The target was the protein translation factor SUI1 homolog from Megamimivirinae.

Target sequence: MLNRIIYDPFNDGLDTEQHFEKIHIKTKQRTKTKSITIIENIPEKIDLKLFLKKLKYTFHCSGSIQQNYDDDSKFIQLSGDHRELVKNFLIKNSIVKESNIVMHGY

Starting antibody Fv, numbered sequentially along each chain: VH: QVQLVQSGAEVKKPGASVKVSCKASGYTFTSFPIHWVRQAPGQGLEWMGYIVPKKGKTKYNEKFRGKATMTSDTSASTAYMELSSLRSDDTAVYYCARIQEYTNYFEYWGQGTTVTVSS VL: DIVMTQSPSTLSASVGDRVTITCKASQDIDDNLAWYQQKPGKAPKLLISDADDLESGVPSRFSGSGSGTEFTLTISSLQPDDFATYFCQQGEEIPLTFGQGTKLEIK

Backbone model:
Amino acid sequence: MLNRIIYDPFNDGLDTEQHFEKIHIKTKQRTKTKSITIIENIPEKIDLKLFLKKLKYTFHCSGSIQQNYDDDSKFIQLSGDHRELVKNFLIKNSIVKESNIVMHGY
Amino acid sequence: QVQLVQSGAEVKKPGASVKVSCKASGYTFTSFPIHWVRQAPGQGLEWMGYIVPKKGKTKYNEKFRGKATMTSDTSASTAYMELSSLRSDDTAVYYCARIQEYTNYFEYWGQGTTVTVSS
Amino acid sequence: DIVMTQSPSTLSASVGDRVTITCKASQDIDDNLAWYQQKPGKAPKLLISDADDLESGVPSRFSGSGSGTEFTLTISSLQPDDFATYFCQQGEEIPLTFGQGTKLEIK
């Protein structure tokens, strides 16, 4: 049986951490003056190219789709610190619930 | 301190093959791909592809598909590139390189291996 | 493939001159551009990442600018150590591609 997990509107608090991964939004300081935003574990149903295009347009930033060499998972990398903006975008557009987002600092 | 140390210069005849090595130190070898870049005499730089040591996964510039074969030995922290069916226009300096974290730019380079193909 | 075109191919200049090298991308690469310096017999050295980020240890007379499809490398007051070949490189997509190089020679 295939697990169907992430955008079930009826999953009202019976989440088990072992059945799906949360979206991680974090930042890294690349230089003294420049940072990047990293968005990991984006659900497979989301078109990464279209999502990246919308993020770049909305936040007026550059970005790319990258691949984690350890497990071949894909993630989005944006120029600048857009952690809060990405979180708000995901919630406002009903892409994920806030409880399924993990925010990281530097 | 990240270092990439390549094998020495090679002189080969047309039709032969050559295998260039690139030994890495100063970082976790399996955490980054090793890229290969060539430079023909008096010419610019050409990206040839990379290998991901952890999985052996490779990605080739289509120009070099069938010419280059990239492998690695994680126990020796060493990447290899073999060039087959050498021709005179394969004469070049071949570099291994590693990206700067979170970029697609090469902060770390081997010293280069000169491969000369002459009859 | 993204084609990177540098100009000029060769530049003659004197110590103390201000020089500018241009790199054009065949499509929008945002700021995903690096500049390298290469001296004869040596591997390239990364000078500037993301169009305008000066790498650690690179003299402040080097600067980069641009976004989209047009980029410049500027050396504000040329020093003897700066006579070398310079390459741009796009980091937007595979295959990674370099400009053909600009050889900076003493006049």

All structures and binding outcomes here are predictions, with no experimental measurements behind them.

Round 1 placed VH K55→H + VH K57→N + VH T103→F on the binder: predicted binding went far down against the starting design, which remained the incumbent. VH K57 had formed a salt bridge with target D72, while VH K55 and VH T103 had only grazed target D70 and R30, respectively. The variant could not be placed reliably on the target. Removing positive charge beside an acidic patch was a plausible cause, though no substitution was tested alone.

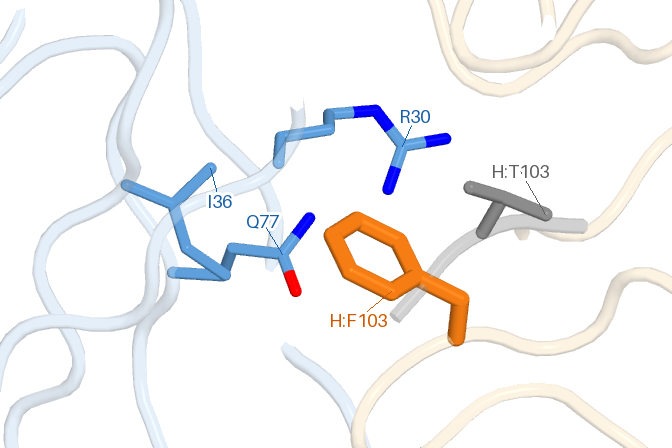
VH T103→F beside target R30, I36 and Q77, with the old side chain in gray, the new one in orange and the target's residues in blue. Here and below, any dashes link polar atoms that lie close in one sampled model; some don't hold up in repeat predictions, and the text doesn't count them.

In round 2, the VL D53→L variant was predicted to bind better than the incumbent, and took its place. The aspartate, in CDR-L2, had made salt bridges with target R30 and K34 and rested against K34. Leucine gave up the bridges but kept the packing, and VL D50 gained a salt bridge with K34. Neighboring acidic residues apparently could cover the charge pairing.

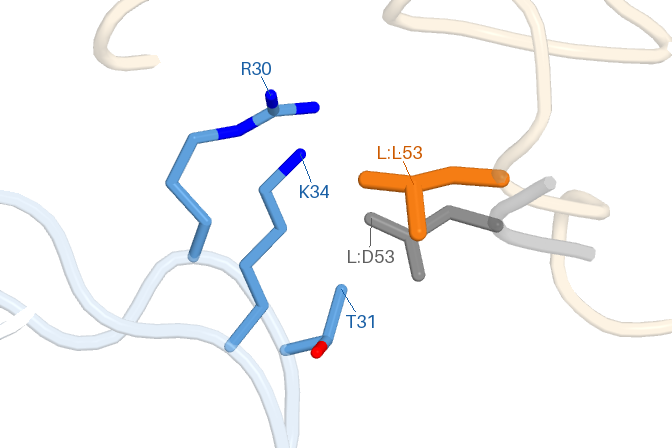
VL D53→L with target R30, T31 and K34.

The computed binding verdict for round 3, VH Y50→I: greatly worsened. The CDR-H2 tyrosine had packed against target Y69, and with isoleucine no dependable bound arrangement emerged. A shorter, branched side chain probably could not reproduce the broad contact between aromatic rings.

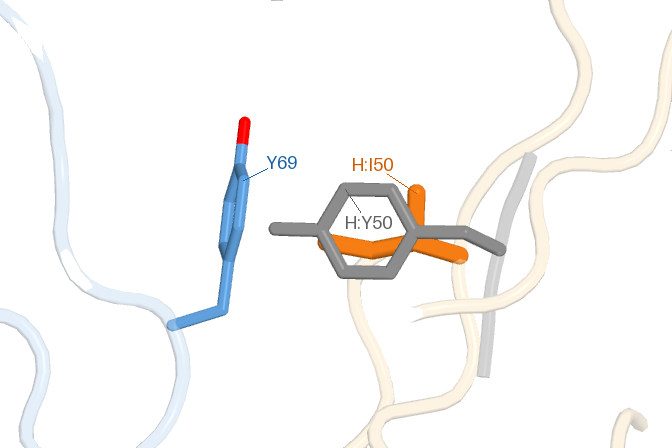
VH Y50→I with target Y69.

Round 4 tried VH P33→M + VH K54→N + VH K55→Y: modelled binding fell far below the incumbent's. VH P33 had lain against target Y69, and both lysines had brushed target D70. The variant's position on the target was uncertain. Losing the compact, rigid proline or the positive charge near D70 could each have mattered, and their effects could not be separated.

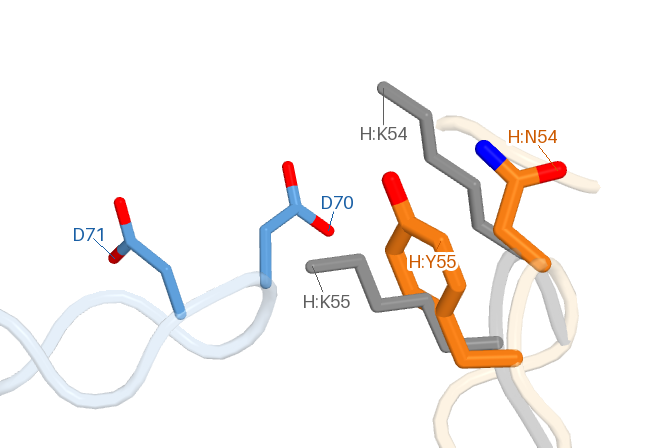
VH K55→Y and VH K54→N, overlaid on the earlier design's pose, with target D70 and D71.

Next to the incumbent, the VH I99→T variant of round 5 was predicted to bind far worse. This CDR-H3 isoleucine had also packed against target Y69, and the threonine variant yielded no trustworthy complex. Threonine keeps the branched shape but is smaller and polar, which suggested that the target's ring needed nonpolar bulk here.

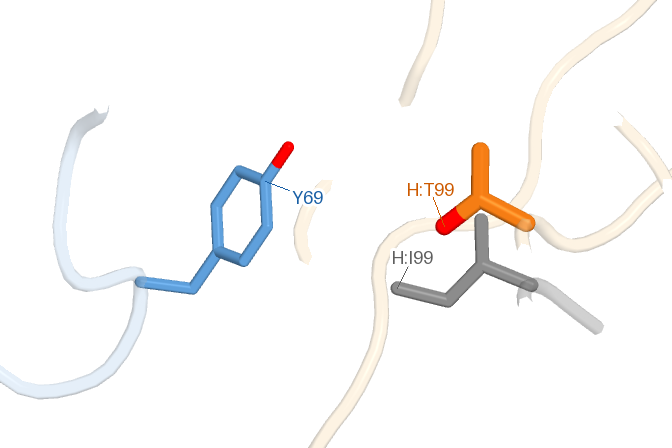
VH I99→T beside target Y69.

For round 6, VH N104→L, the verdict was sharply worsened predicted binding. The CDR-H3 asparagine had hydrogen-bonded to target Q66 and Y69; with leucine, the binding geometry was unresolved. Leucine is similar in size, but its side chain can neither donate nor accept a hydrogen bond, so the missing amide was the likely cause.

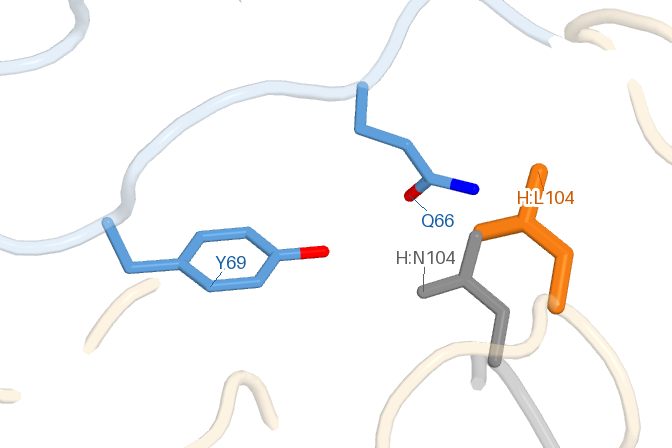
VH N104→L with target Q66 and Y69.

Round 7 combined VH K55→G + VL D30→L + VL N32→R: computed binding was far down on the incumbent. VL D30 had formed a salt bridge with target K56, packed against S62 and hydrogen-bonded to the G63 backbone. VH K55 and VL N32 had only skimmed target D70 and S64, respectively. No convincing placement was found for the variant. VL D30 had the most contacts to lose, but a bulky arginine or a flexible glycine could also have contributed.

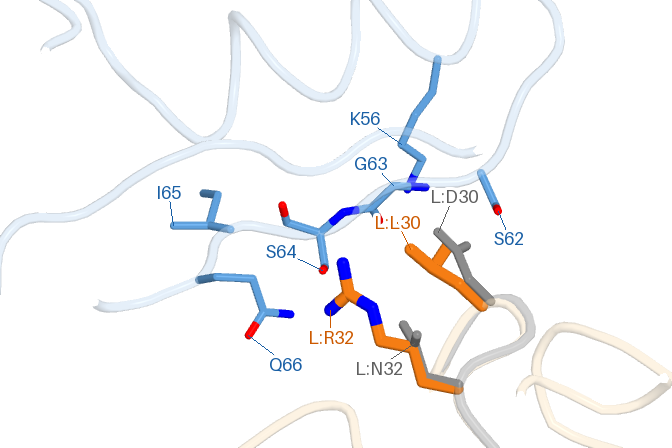
VL D30→L and VL N32→R, overlaid on the earlier design's pose, with target K56 and S62 through Q66.

Compared with the incumbent, round 8's VL D30→S variant was expected to bind worse. Serine made a hydrogen bond to target K56 in place of the salt bridge, and the contacts with target S62 and G63 disappeared. In this background, a small neutral hydroxyl seemed only a partial replacement for the carboxylate.

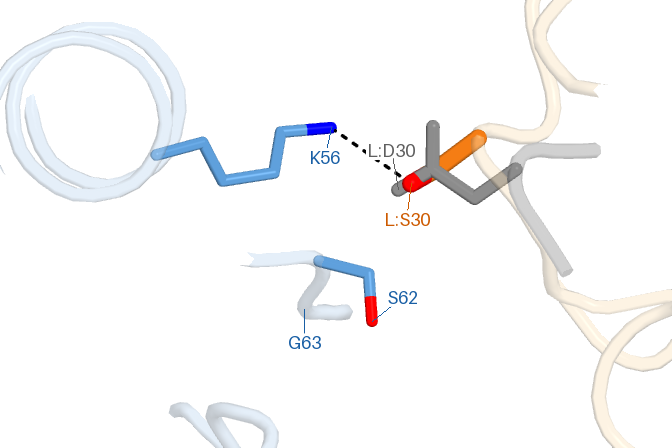
VL D30→S with target K56, S62 and G63.

The modelled binding verdict in round 9, VL D30→I: much worsened. Where aspartate had engaged target K56, S62 and G63, isoleucine left the Fv without a well-defined docking position. Taken with the milder loss for serine and the leucine-containing variant of round 7, this suggested that the site suited a polar side chain able to hydrogen-bond.

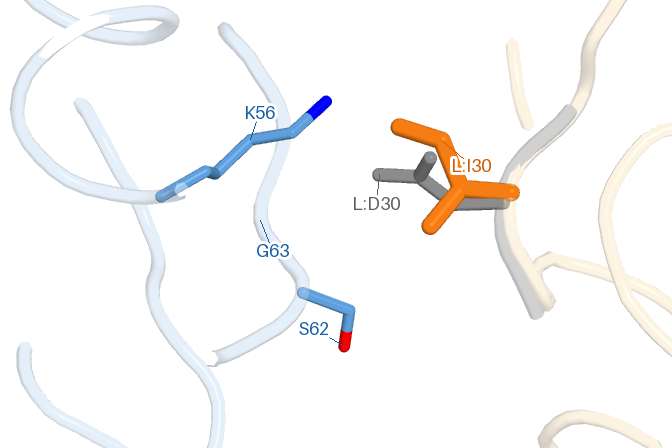
VL D30→I, overlaid on the earlier design's pose, with target K56, S62 and G63.

Round 10 put VH F32→N on the binder: predicted binding went down relative to the incumbent. Neither residue made lasting contact with the target. Even so, VH N104 lost its hydrogen bond to target Q66, and VL D30 lost its contacts with target S62 and the G63 backbone. The phenylalanine may have supported the loop conformations, so that its removal shifted the fit of both chains.

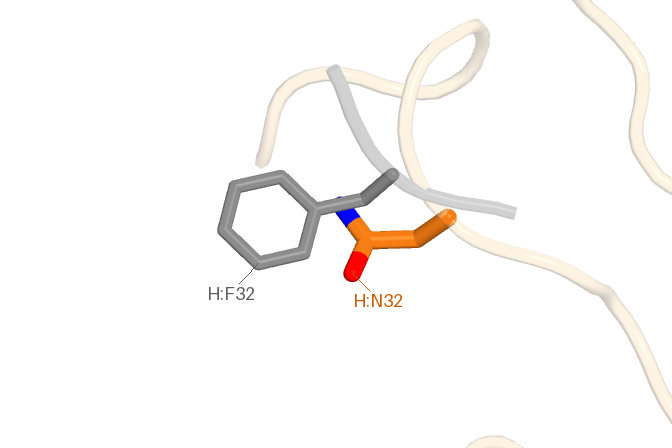
VH F32→N, with no target residue near enough to draw.

Set beside the incumbent, the VL E92→N variant of round 11 was predicted to bind better, and it was carried forward. The CDR-L3 glutamate had just reached target S64, while asparagine lightly touched S64, I65 and Q66. Elsewhere, VH H35 gained packing against target Y69. A shorter, neutral side chain may have sat more comfortably along this target strand, though such faint contacts did not fully explain the gain.

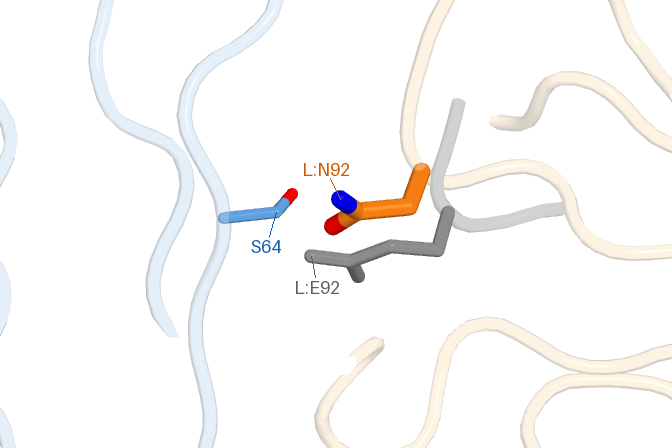
VL E92→N beside target S64.

The verdict on round 12, VH Y50→M + VH K57→Y + VL S49→W, was a large drop in computed binding. VH Y50 had packed against target Y69, and VH K57 had hydrogen-bonded to that residue's backbone while pairing with target D72. VL S49, a framework residue, had hydrogen-bonded to target R30. The new complex was too uncertain to read contacts from. The result echoed rounds 1 and 3, although crowding by tryptophan was also possible.

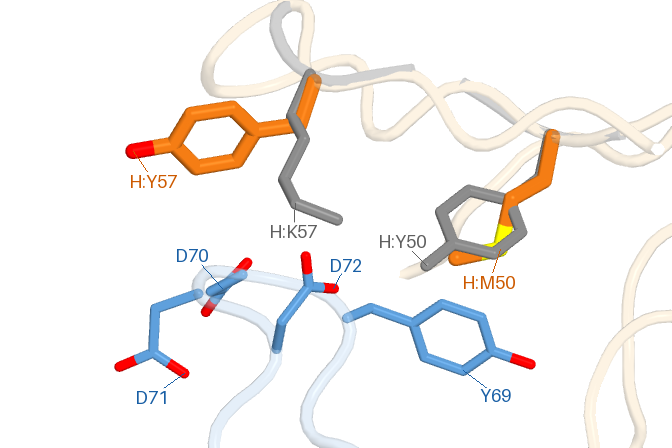
VH K57→Y and VH Y50→M, overlaid on the earlier design's pose, with target Y69, D70, D71 and D72.

Round 13 introduced VH Y105→L + VL D30→S + VL L53→D: predicted binding went up, and the variant became the incumbent. VH position 105 had no persistent target contact before or after. VL S30 kept the hydrogen bond to the target G63 backbone but gave up the K56 salt bridge and S62 packing. The restored VL D53 still lay against target K34 and added a salt bridge to it, while VL N32 gained a hydrogen bond to target S64.

Serine alone had been unfavorable in round 8, and leucine had outranked aspartate in round 2. The VH substitution, the presence of VL N92 or the combination may have changed those preferences, but no single substitution could be credited.

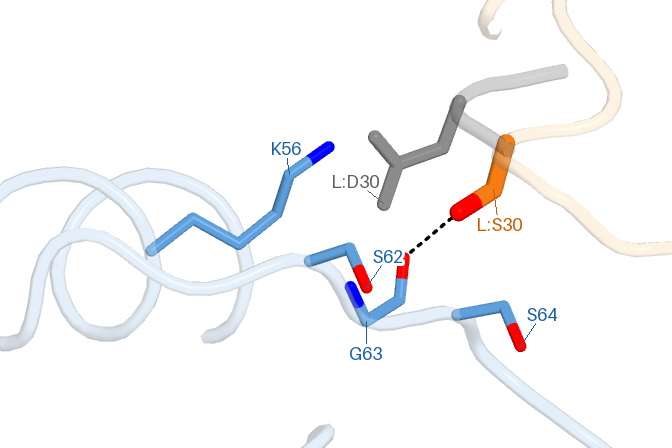
VL D30→S with target K56, S62, G63 and S64.

Against the incumbent, round 14's VH Y102→K variant was modelled as binding far worse. The CDR-H3 tyrosine had packed across target K28, I36 and I38, with a backbone hydrogen bond to Q77. Lysine instead formed a salt bridge with target E40. The VH K59 salt bridge to target D72 and the VH Q100 hydrogen bond to target R30 were also lost. A new charge pair apparently could not replace a ring covering this largely nonpolar strand surface.

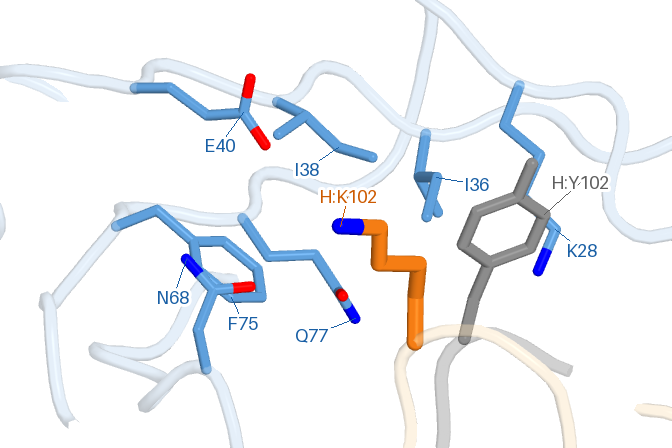
VH Y102→K among target K28, I36, I38, E40 and Q77.

The predicted binding verdict for VH N104→Y, in round 15: severely worsened. Tyrosine exchanged the hydrogen bonds to target Q66 and Y69 for a bond to the Q67 backbone and packing against Y69. VH S31 gained a backbone hydrogen bond to target Y69, but VH H35 lost both its bond and its packing there, and VH Y102 lost its backbone bond to target Q77. The larger ring probably displaced its neighbors. Together with round 6, this pointed to a need for both small size and polarity.

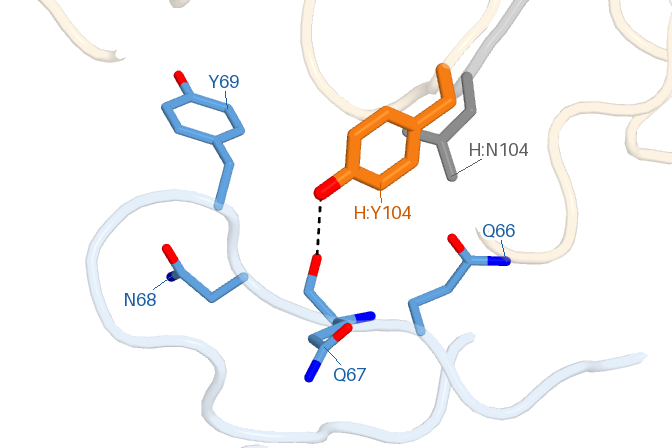
VH N104→Y with target Q66, Q67, N68 and Y69.

Round 16 tested VH H35→M + VH K59→N + VH I99→M: computed binding dropped far below the incumbent's. Both methionines still packed against target Y69, but the histidine's hydrogen bond to it was gone. VH N59 made no stable contact where lysine had paired with target D72. Packing alone seemed insufficient, although the lost polar contacts could not be separated from the changes in shape.

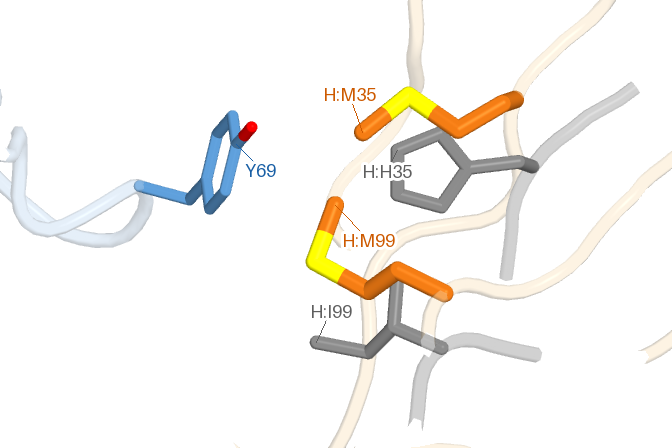
VH H35→M and VH I99→M with target Y69.

Next to the incumbent, the VL N32→Y variant of round 17 was predicted to bind far worse. Asparagine had hydrogen-bonded to target S64. Tyrosine instead lay against target S64 and Q66 and hydrogen-bonded to Q77, while VL D53 lost its salt bridge with target K34. The contacts did not readily explain so large a loss; the added bulk may have nudged VL out of position.

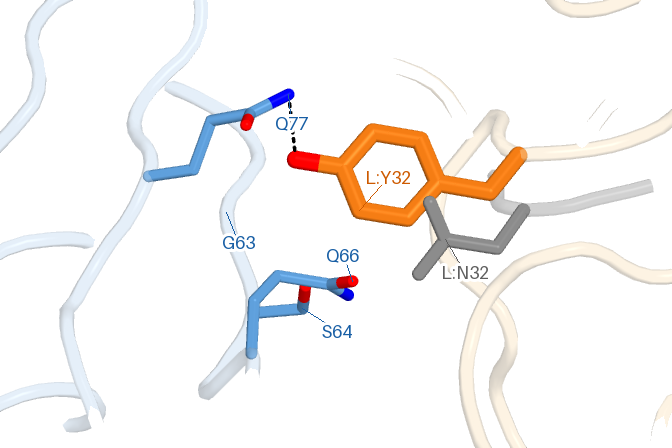
VL N32→Y with target G63, S64, Q66 and Q77.

The best design overall was the round 13 variant, predicted to bind far better than the start and with a confidently modelled interface. It differed from the start by VH Y105→L + VL D30→S + VL E92→N, since VL position 53 had returned to aspartate.

Final sequence: VH: QVQLVQSGAEVKKPGASVKVSCKASGYTFTSFPIHWVRQAPGQGLEWMGYIVPKKGKTKYNEKFRGKATMTSDTSASTAYMELSSLRSDDTAVYYCARIQEYTNLFEYWGQGTTVTVSS VL: DIVMTQSPSTLSASVGDRVTITCKASQDISDNLAWYQQKPGKAPKLLISDADDLESGVPSRFSGSGSGTEFTLTISSLQPDDFATYFCQQGNEIPLTFGQGTKLEIK

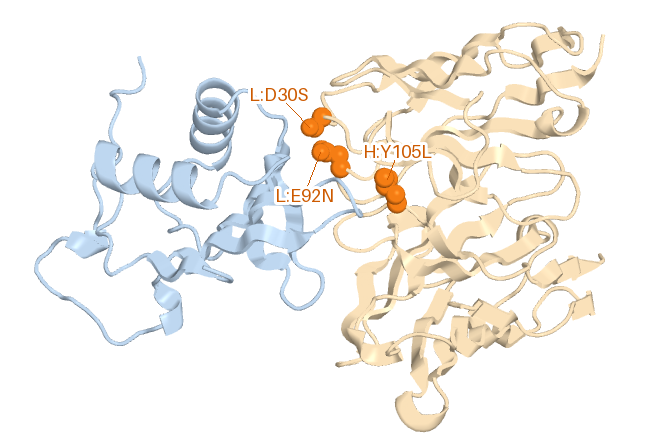
The whole final complex, with the target in pale blue, the binder in pale orange and the side chains that differ from the start as orange spheres.

The predictions favored a close-fitting pocket around target Y69, lined by VH P33, H35, Y50, V52 and I99. Single substitutions supported an aromatic ring at VH 50, a nonpolar side chain at VH 99 and a compact amide at VH 104, bonding to target Q66 and Y69. They also supported tyrosine at VH 102, over target K28, I36 and I38. Complementary charges flanked these contacts in the best model: VH K57 and K59 met target D72, while VL D50, D52 and D53 met target R30 or K34, though leucine also served at VL 53. Along target S62 to Q66, the predictions favored short polar residues: aspartate or serine at VL 30, depending on the background, and asparagine at VL 32 and VL 92.

The predictions disfavored hydrophobic residues at VL 30, leucine or tyrosine at VH 104, tyrosine at VL 32 and lysine at VH 102, even where new contacts appeared. Variants that removed CDR-H2 lysines also fared poorly, though always alongside other substitutions. Phenylalanine was preferred to asparagine at VH 32, despite making no lasting contact with the target.